# Reading a minibinder's interface with a Treponema kinase

The target is 4-diphosphocytidyl-2-C-methyl-D-erythritol kinase from Treponema, an enzyme of isoprenoid precursor synthesis.

Target sequence: MSDSITVLAPAKINLGLEIFPRRADGYHGLHSIFTTVGLFDEICVSKIDEKNTCIVDSFGMDLPNQNTITAAYKAFCVLTGIDLGVHVSIKKRIPSGGGLGGGSSDASSFIQSVNNLFKAGLGIDSLSAIAGKVGSDVFFFTYALSAQDGKRFSKFEPFAAVVEGRGEKVRQIQHRSDFSVLLVFPNVGVSTKDAYALVDETLDLERRRNKISLEEIYNLPVKNWSFKNDFTVPVSEKYAGIAEALIKLKSCGADFADMSGSGSTVFGIFEKKETALKAKVLLEKEFNLALCLGG

The starting design is a 79-residue minibinder: GEGKTLYFNKDGKLINASIYNEGDSEMDELDVDETLELLEELKEEYEENYDDMDEEEQEAFEKFMNSLDYDEIKENLRQ

Backbone model:
Amino acid sequence: MSDSITVLAPAKINLGLEIFPRRADGYHGLHSIFTTVGLFDEICVSKIDEKNTCIVDSFGMDLPNQNTITAAYKAFCVLTGIDLGVHVSIKKRIPSGGGLGGGSSDASSFIQSVNNLFKAGLGIDSLSAIAGKVGSDVFFFTYALSAQDGKRFSKFEPFAAVVEGRGEKVRQIQHRSDFSVLLVFPNVGVSTKDAYALVDETLDLERRRNKISLEEIYNLPVKNWSFKNDFTVPVSEKYAGIAEALIKLKSCGADFADMSGSGSTVFGIFEKKETALKAKVLLEKEFNLALCLGG
Amino acid sequence: GEGKTLYFNKDGKLINASIYNEGDSEMDELDVDETLELLEELKEEYEENYDDMDEEEQEAFEKFMNSLDYDEIKENLRQ
Repeated sequence: MSDSITVLAPAKINLGLEIFPRRADGYHGLHSIFTTVGLFDEICVSKIDEKNTCIVDSFGMDLPNQNTITAAYKAFCVLTGIDLGVHVSIKKRIPSGGGLGGGSSDASSFIQSVNNLFKAGLGIDSLSAIAGKVGSDVFFFTYALSAQDGKRFSKFEPFAAVVEGRGEKVRQIQHRSDFSVLLVFPNVGVSTKDAYALVDETLDLERRRNKISLEEIYNLPVKNWSFKNDFTVPVSEKYAGIAEALIKLKSCGADFADMSGSGSTVFGIFEKKETALKAKVLLEKEFNLALCLGG
Repeated sequence: GEGKTLYFNKDGKLINASIYNEGDSEMDELDVDETLELLEELKEEYEENYDDMDEEEQEAFEKFMNSLDYDEIKENLRQ
């Protein structure tokens, strides 16, 4: 009988990201394709004897007392009424606040872990309610883990989805593995609050909408992708490091390049893995990188 | 075919590898021996396509392979 469980928490990127004006509930609506990429945090959740306790250990790294794990812990305990005692060990590899959803993925994997470990028996509706208390991106990762149809939580299947609403409307689409992704980490911090403020300044512009659907774009060859992230222009205009990364990815042969989420991570999409490796070698002295090679 | 992810730290050193099996649709983080096997598989795949690379791609492949220090990789992955 196991008193612990180890779970991978994947990163995601955004393929297209339309941001709608702030709603009465304080959230922005969004419309995007989310797809997991092969960069992971590793989370081990263990039972401990001390009830009503959540200890988070990141192997000596500083963590805020309030983080996505503690938020998920609180929301889980409130919904279930279970008096949890857990120790959580995190090997962080996904940069925090980089538009890759690392903290939200950690929270989702934690929720699924305690659901299993304490035999709470929560289904997708309850898991989604907990996700909503933690953050908009947590919905996506919760659906990704739930789509594994009773499979083990120690492994993660790739997942792609159209995401709408505040993030709660998740419709799975076929994940693609026929391209490579180079993740570029500019040395800049972009807060989500600042990114939304920049977009709010540009969302006053009236725009015509005569576009093919995100799914139609997604099904094209990657060199024909026309996805647009509403954050990219205003954020890259303010943060030169992001603009430089976008330009250099394209000059190094990326078939498509964009910022993920509200930044600061920039990604390049490459049909040929050989071109992706070339870009990694050319850019490695200027940027921290992760190379996700496709088939 | 398999999807493979190589993650590098700020000094350009390999610190993690994972694999995505198309038939299984699963991703696994690799241990040291699995990572070294993956690197040898990548080398073979790139070598098979070498003549289809342009000169810059060939140079980058050779530079990347020459930069790998398997003893250093073993040390980094044990962390």

The site includes a target strand running from Leu289 to Leu293, a helix spanning Lys273 to Glu284, and a patch around Phe40, Arg93 and the Phe156 loop. All structures here are computer models, and all binding effects are predictions drawn from them, not measurements.

Every mutation is in the binder. Each variant is built from, and compared with, the best design so far, called the parent sequence.

## Tyr46Glu, Ala60Ile and Phe61Leu

Tyr46, in the binder's first helix, hydrogen-bonds to the backbone of target Lys273 and packs against target Lys273, Glu274 and Leu277. In the second helix, Ala60 meets target Lys278 and Val281, and Phe61 meets target Leu277. What is the net effect of mutating all three?

Result: a large predicted loss in binding. The model finds no reliable placement for the binder. Removing two aromatic rings while enlarging an alanine may spoil the fit between helices, though no single mutation can be blamed.

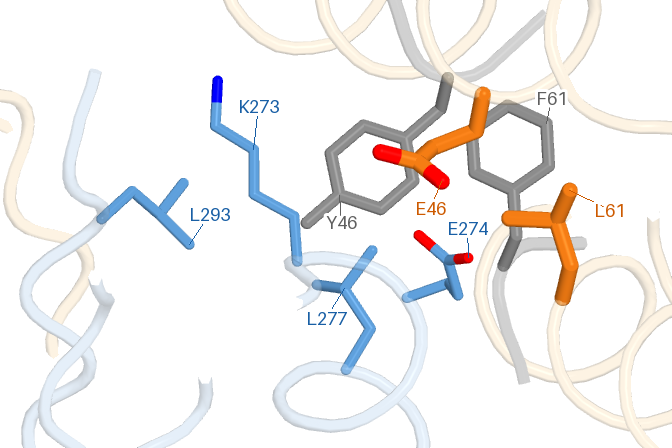
Tyr46Glu and Phe61Leu near target Lys273, Glu274, Leu277 and Leu293, with old side chains gray, new ones orange and target residues blue. Each close-up shows one of several predicted models, with close polar atoms joined by dashes; the text goes by what most predictions agree on, which may be fewer bonds.

## Asp24Ser, Ser25Asp and Phe61Gln

Binder loop residues Asp24 and Ser25 graze target Glu157, and Ser25 also brushes target Pro158. Phe61 rests on target Leu277. Is this variant a stronger binder, a weaker one, or unchanged?

Result: a much weaker binder is predicted. Its position on the target is uncertain. Polar glutamine seems a poor partner for leucine, but the loop mutations could also contribute.

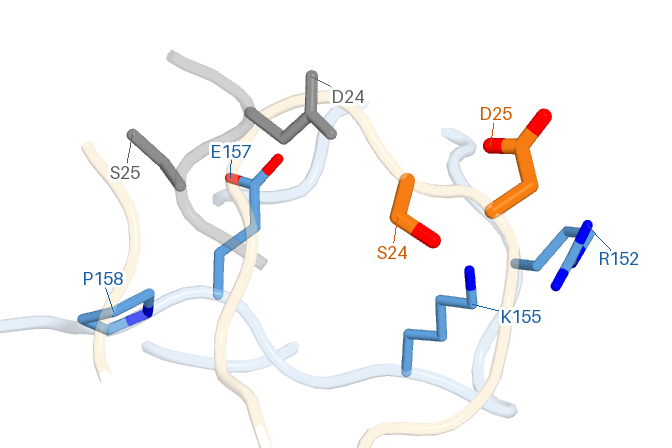
Ser25Asp and Asp24Ser, laid onto the parent's pose, near target Arg152, Lys155, Glu157 and Pro158.

## Tyr7Trp, Met27Gln and Glu29Asp

Tyr7, on the binder's first strand, lies against target Leu39, Phe185 and Ala290. In the loop, Met27 packs on target Gly38, Phe40 and Pro158 and makes a backbone hydrogen bond with target Phe156. Glu29 pairs with target Arg93 but sits near the like charge of target Glu42. Would this variant improve on the parent?

Result: yes, a predicted improvement, and it becomes the parent sequence. Trp7 keeps the tyrosine's contacts and adds target Arg93. Gln27 touches target Leu8 and Phe40, without the backbone bond. Asp29 forms salt bridges with target Lys91 and Arg93 and no longer crowds Glu42. A broader ring and a better-placed charge are both plausible causes, and the credit cannot be divided.

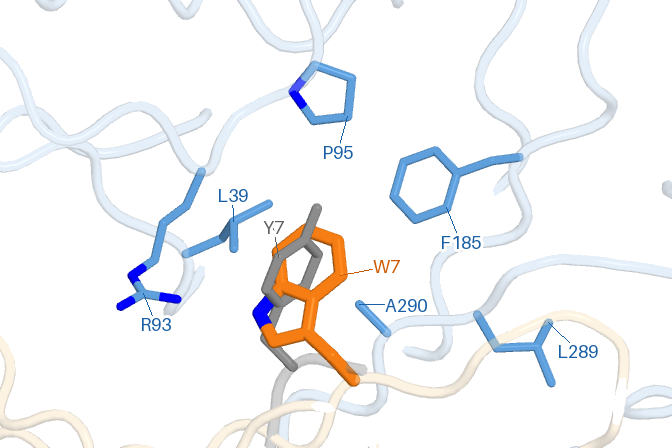
Tyr7Trp among target Leu39, Arg93, Pro95, Phe185, Leu289 and Ala290.

## Ala60Asn

The binder's Ala60 sets its methyl group against target Lys278 and Val281. Could asparagine weaken the interaction?

Result: yes, the model expects it to be much weaker. Asn60 contacts target Glu274 and Lys278 but loses Val281, and binder Tyr46 lets go of target Lys273 and Glu274. The larger, polar side chain probably shifts the helices out of their close fit.

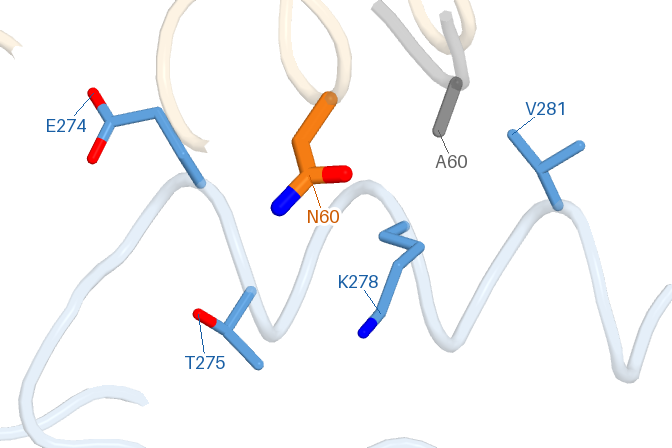
Ala60Asn beside target Glu274, Thr275, Lys278 and Val281.

## Lys10Asn and Ser25Leu

Both positions lie in binder loops. Lys10 packs against target Phe287 and hydrogen-bonds through its backbone to target Asn288, while Ser25 touches target Ser154. What is the net effect on binding?

Result: a large predicted loss. Asn10 adds a hydrogen bond to target Asn288 but gives up Phe287, and Leu25 finds no lasting partner. Binder Asp29 also loses its salt bridge to target Lys91. The extra hydrogen bond apparently cannot repay these losses, whichever mutation matters more.

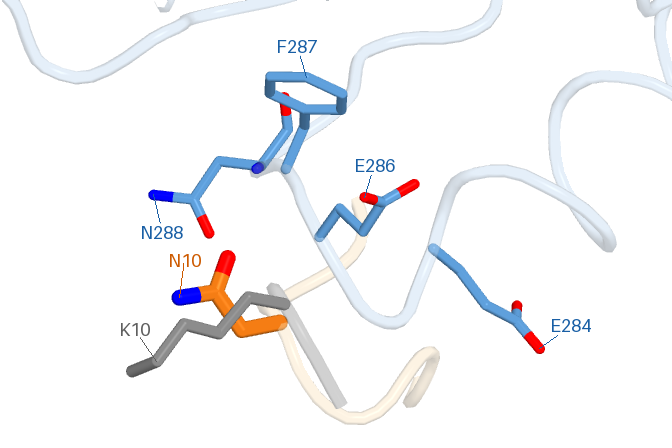
Lys10Asn near target Glu284, Glu286, Phe287 and Asn288.

## Leu6Arg

Leu6, on the binder's first strand, pairs backbone to backbone with target Leu291. Where does the arginine variant belong: stronger, weaker or unchanged?

Result: much weaker, by prediction, with no dependable bound arrangement. Arginine has the same backbone groups, so the old contact alone does not explain this. A long, charged side chain may disturb the packing that holds the strand in place.

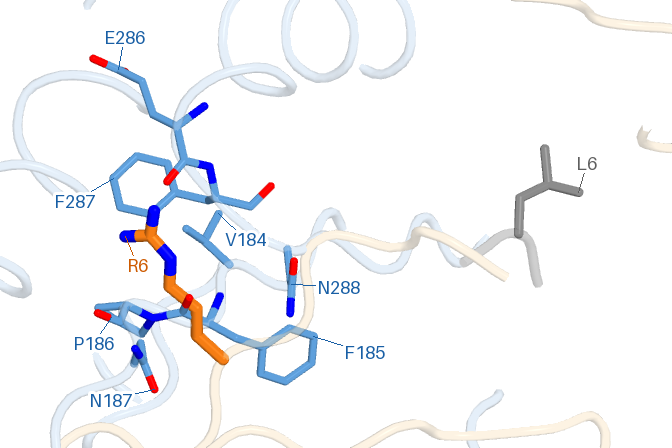
Leu6Arg, laid onto the parent's pose, near target Val184 to Asn187 and Glu286 to Asn288.

## Phe8Leu, Gly23Lys and Asp52Glu

Phe8, on the same binder strand, packs against target Lys280 and pairs its backbone with target Leu289. Loop residue Gly23 skims target Lys155 and Phe156, and Asp52, in the first helix, hardly reaches target Lys272. Would swapping in this variant help?

Result: no, it is a large predicted setback. The model cannot settle on a complex. Losing the ring at position 8 or the flexibility at position 23 could be responsible.

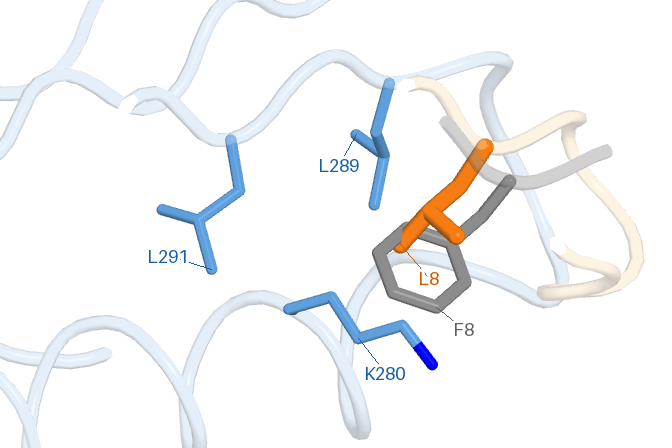
Phe8Leu with target Lys280, Leu289 and Leu291.

## Gly12Tyr, Tyr20Pro and Phe64Tyr

The backbone of binder loop residue Gly12 hydrogen-bonds to target Lys280. Tyr20, on the second strand, covers target Gly38 and Phe40, and Phe64, in the second helix, meets target Leu277 and Lys280. Could these mutations weaken the interaction?

Result: yes, a severe weakening is predicted, and no convincing pose emerges. Each has a possible cost: tyrosine restricts a glycine loop, proline disrupts strands, and a hydroxyl is awkward in nonpolar packing.

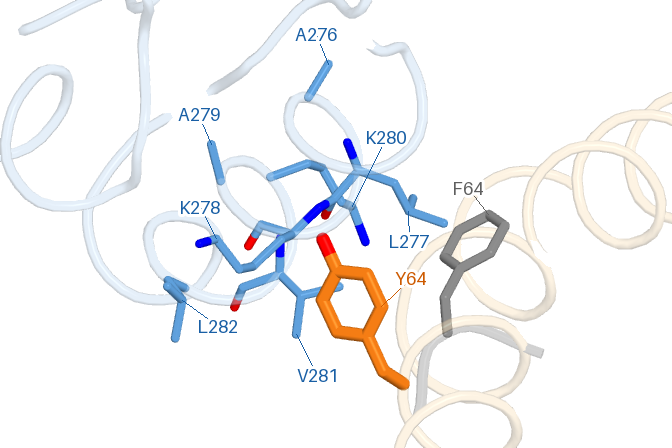
Phe64Tyr, laid onto the parent's pose, beside target Ala276 to Leu282, including Leu277 and Lys280.

## Gly23Ile

The binder's Gly23 has only glancing contact with target Lys155 and Phe156. What is the net effect of a branched, hydrophobic side chain here?

Result: a net loss in predicted binding. Ile23 makes no persistent target contact, although binder Tyr20 gains target Pro158. Isoleucine may restrict the loop's shape while offering no packing in return.

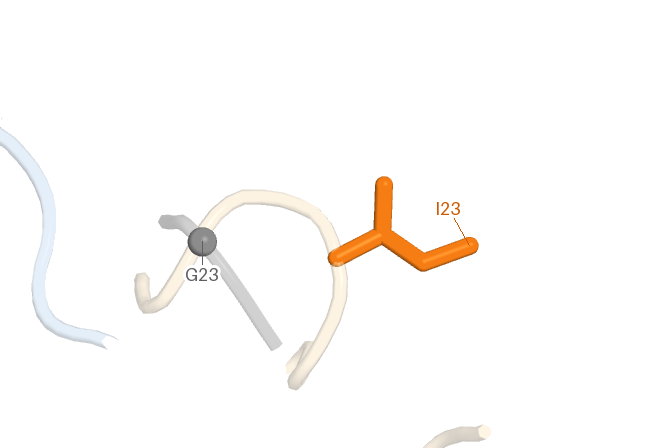
Gly23Ile, with the old binder laid onto the new pose and no target residue close enough to draw.

## Gly23Glu

The same binder glycine, next to target Lys155 and Phe156, now becomes an acid. Is the variant stronger, weaker or unchanged?

Result: a weaker binder is predicted. Glu23 forms no stable salt bridge, and target Pro158 trades binder Glu22 for Tyr20. Since both a hydrophobic and a charged replacement lose ground, the loop probably depends on glycine's small size or backbone freedom.

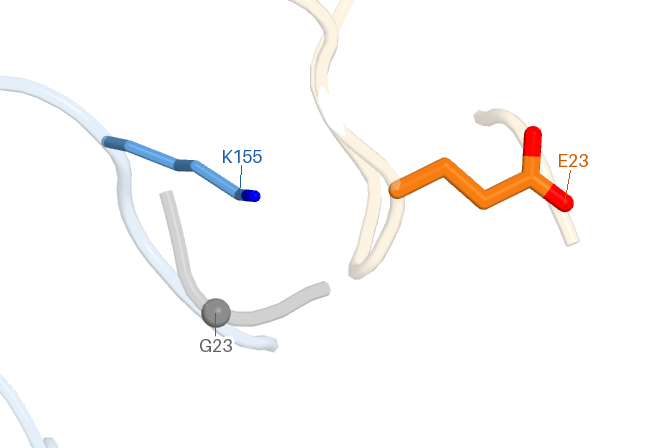
Gly23Glu near target Lys155, with the old binder laid onto the new pose.

## Tyr46Glu

The binder's Tyr46 hydrogen-bonds to the backbone of target Lys273 and lies across target Lys273, Glu274 and Leu277. Would this mutation on its own improve the design?

Result: no, a large setback is predicted. Glu46 loses those interactions and brings a negative charge close to target Glu274. Binder Asn49, Glu57 and Phe61 also lose contacts with the target helix, suggesting that the tyrosine supports this whole patch.

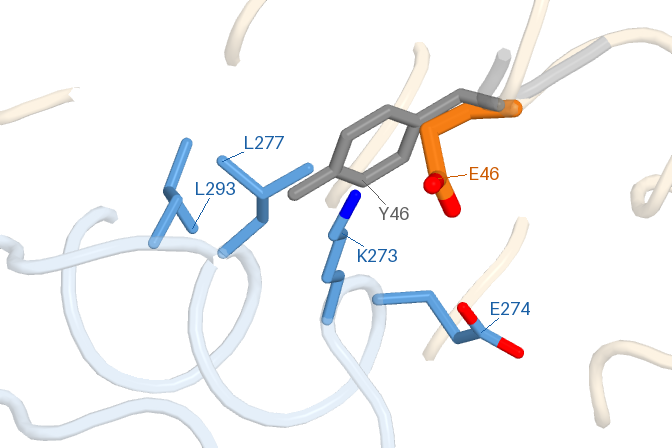
Tyr46Glu with target Lys273, Glu274, Leu277 and Leu293.

## Glu57Ala

Glu57, in the binder's second helix, forms a salt bridge with target Lys272, hydrogen-bonds to target Thr275, and packs against target Glu274, Thr275 and Lys278. Could alanine weaken the interaction?

Result: yes, and greatly, according to the prediction. The binder has no well-defined placement. Alanine supplies neither charge nor a side-chain hydrogen bond, so an anchor at the start of the target helix is probably lost.

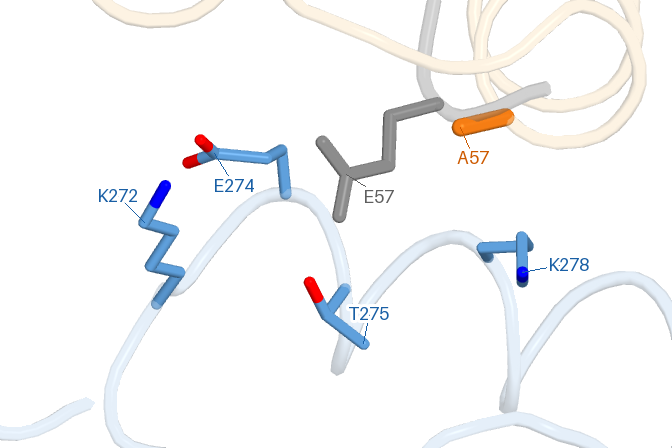
Glu57Ala beside target Lys272, Glu274, Thr275 and Lys278.

## Asn16Asp, Glu26Val and Gln27Trp

Asn16, on the binder's second strand, just reaches target Arg93. In the loop, Glu26 has no regular partner, while Gln27 touches target Leu8 and Phe40. What is the net effect on binding?

Result: essentially none is predicted, so the parent stays. Asp16 forms a salt bridge with target Arg93, Val26 packs on target Lys155, and Trp27 covers target Gly38, Phe40 and Phe156. However, binder Tyr20 leaves target Gly38 and Phe40 for Pro158, and binder Lys10 loses target Phe287. The new contacts seem to be offset by those they displace.

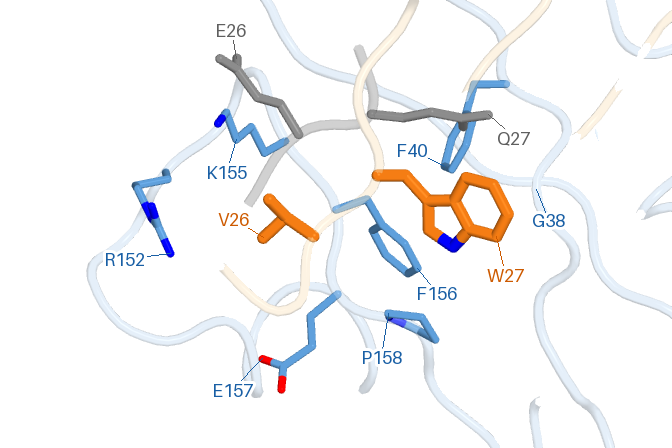
Gln27Trp and Glu26Val near target Gly38, Phe40, Arg152 and Lys155 to Pro158, with the old binder laid onto the new pose.

## Phe61Trp

The binder's Phe61 rests on target Leu277. Does a larger aromatic ring make a stronger binder, a weaker one, or no difference?

Result: a much weaker binder is predicted. Trp61 still touches target Leu277, but binder Phe64 loses target Lys280 and binder Asp29 loses target Lys91. The extra bulk may nudge the binder out of position.

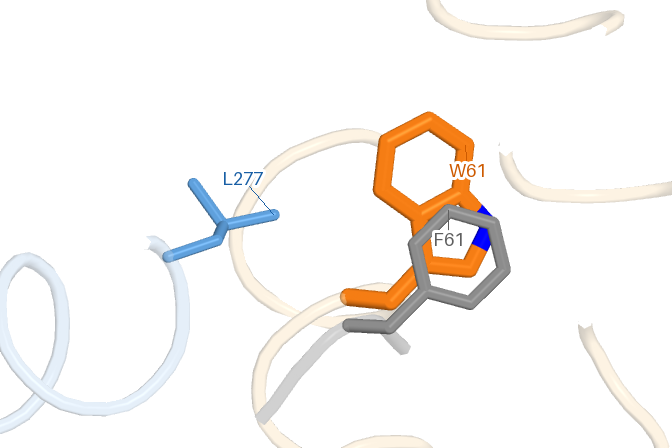
Phe61Trp against target Leu277.

## Phe61Met

Here the binder ring that meets target Leu277 gives way to a flexible, nonpolar chain. Would that improve on the parent?

Result: no, it is a large predicted setback. Met61 touches target Glu274 and Leu277, but binder Tyr46 loses its hold on target Lys273. Together with the tryptophan variant, this suggests that phenylalanine's shape matters beyond its hydrophobicity.

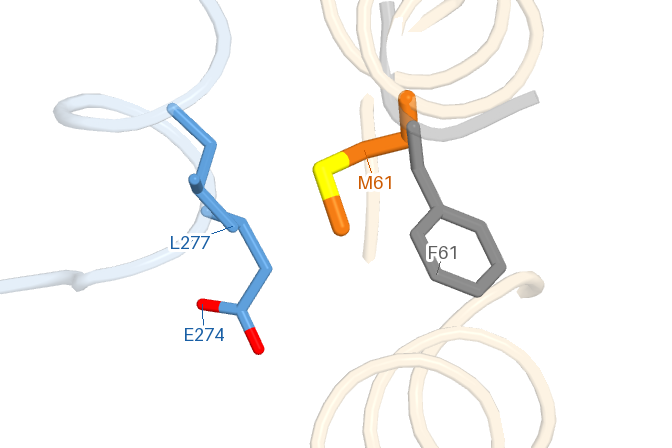
Phe61Met beside target Glu274 and Leu277.

## Glu26Ile

In the parent, binder loop residue Glu26 makes no consistent contact with the target. Could isoleucine weaken the interaction?

Result: unlikely; it is predicted to strengthen it, and this variant becomes the parent sequence. Ile26 packs against target Leu8 and Phe156, and binder Asp28 gains a salt bridge with target Arg93. An idle charge has become a hydrophobic contact that probably steadies the loop. Valine also found packing here, but its smaller size or its companion mutations may have limited the benefit.

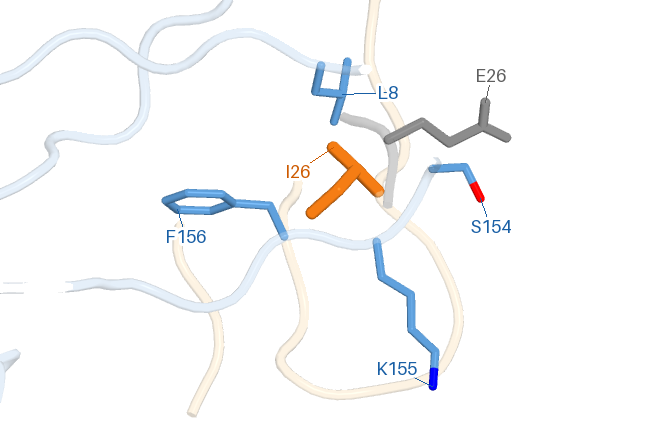
Glu26Ile near target Leu8, Ser154, Lys155 and Phe156, with the old binder laid onto the new pose.

## Ser25Asp and Asn49Ser

Binder loop residue Ser25 now only brushes target Ser154 and Lys155. Asn49, in the first helix, hydrogen-bonds to target Glu274. What is the net effect of changing both?

Result: a net gain in predicted binding, and both mutations are kept. Asp25 forms a salt bridge with target Arg152 and a hydrogen bond with target Ser154, while Ser49 preserves the bond to target Glu274. Binder Gly23 and Asp24 gain backbone hydrogen bonds with target Phe156, although binder Glu22 approaches the like charge of target Glu157.

A better-anchored loop is the likely explanation, but neither mutation is tested alone. The earlier loss involving Ser25Asp came with a different parent and with Asp24Ser and Phe61Gln alongside, so it says little about aspartate itself.

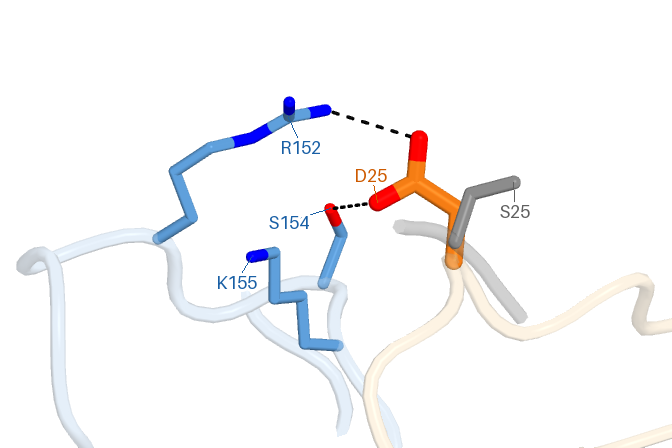
Ser25Asp with target Arg152, Ser154 and Lys155.

## The final design

The best design overall carries Tyr7Trp, Ser25Asp, Glu26Ile, Met27Gln, Glu29Asp and Asn49Ser. It is predicted to bind far better than the starting design, and its interface is modelled with confidence.

Final sequence: GEGKTLWFNKDGKLINASIYNEGDDIQDDLDVDETLELLEELKEEYEESYDDMDEEEQEAFEKFMNSLDYDEIKENLRQ

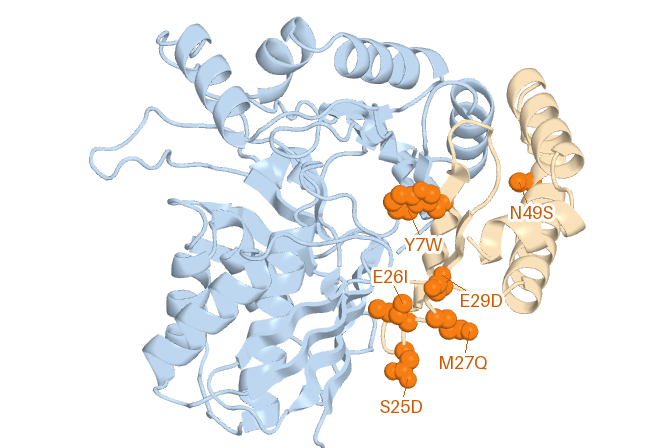
The final complex, with the target pale blue, the binder pale orange and side chains that differ from the start as orange spheres.

## What this target wants from a binder

The predictions favor a binder strand that pairs with the target backbone from Leu289 to Gly295. The best design holds it with Leu6, a broad Trp7 over target Leu39, Pro95, Phe185 and Ala290, and Phe8 against target Lys280.

Against the target helix, they favor the original fit: tyrosine at binder position 46, glutamate at 57, small alanine at 60 and phenylalanine at 61, with Phe64 alongside.

The binder loop offers the most room for predicted gains. It does best with glycine at 23 and hydrophobic isoleucine at 26, facing target Leu8 and Phe156. Aspartates at 25 and 29 suit target Arg152 and the Lys91 and Arg93 pair, though, like Trp7, they are supported only in combination.

The predictions argue against arginine at binder position 6, bulky side chains at 23, an acid at 46, trimming 57 to alanine, asparagine at 60 and even conservative replacements at 61. A new contact seems to help only when the surrounding interface survives it.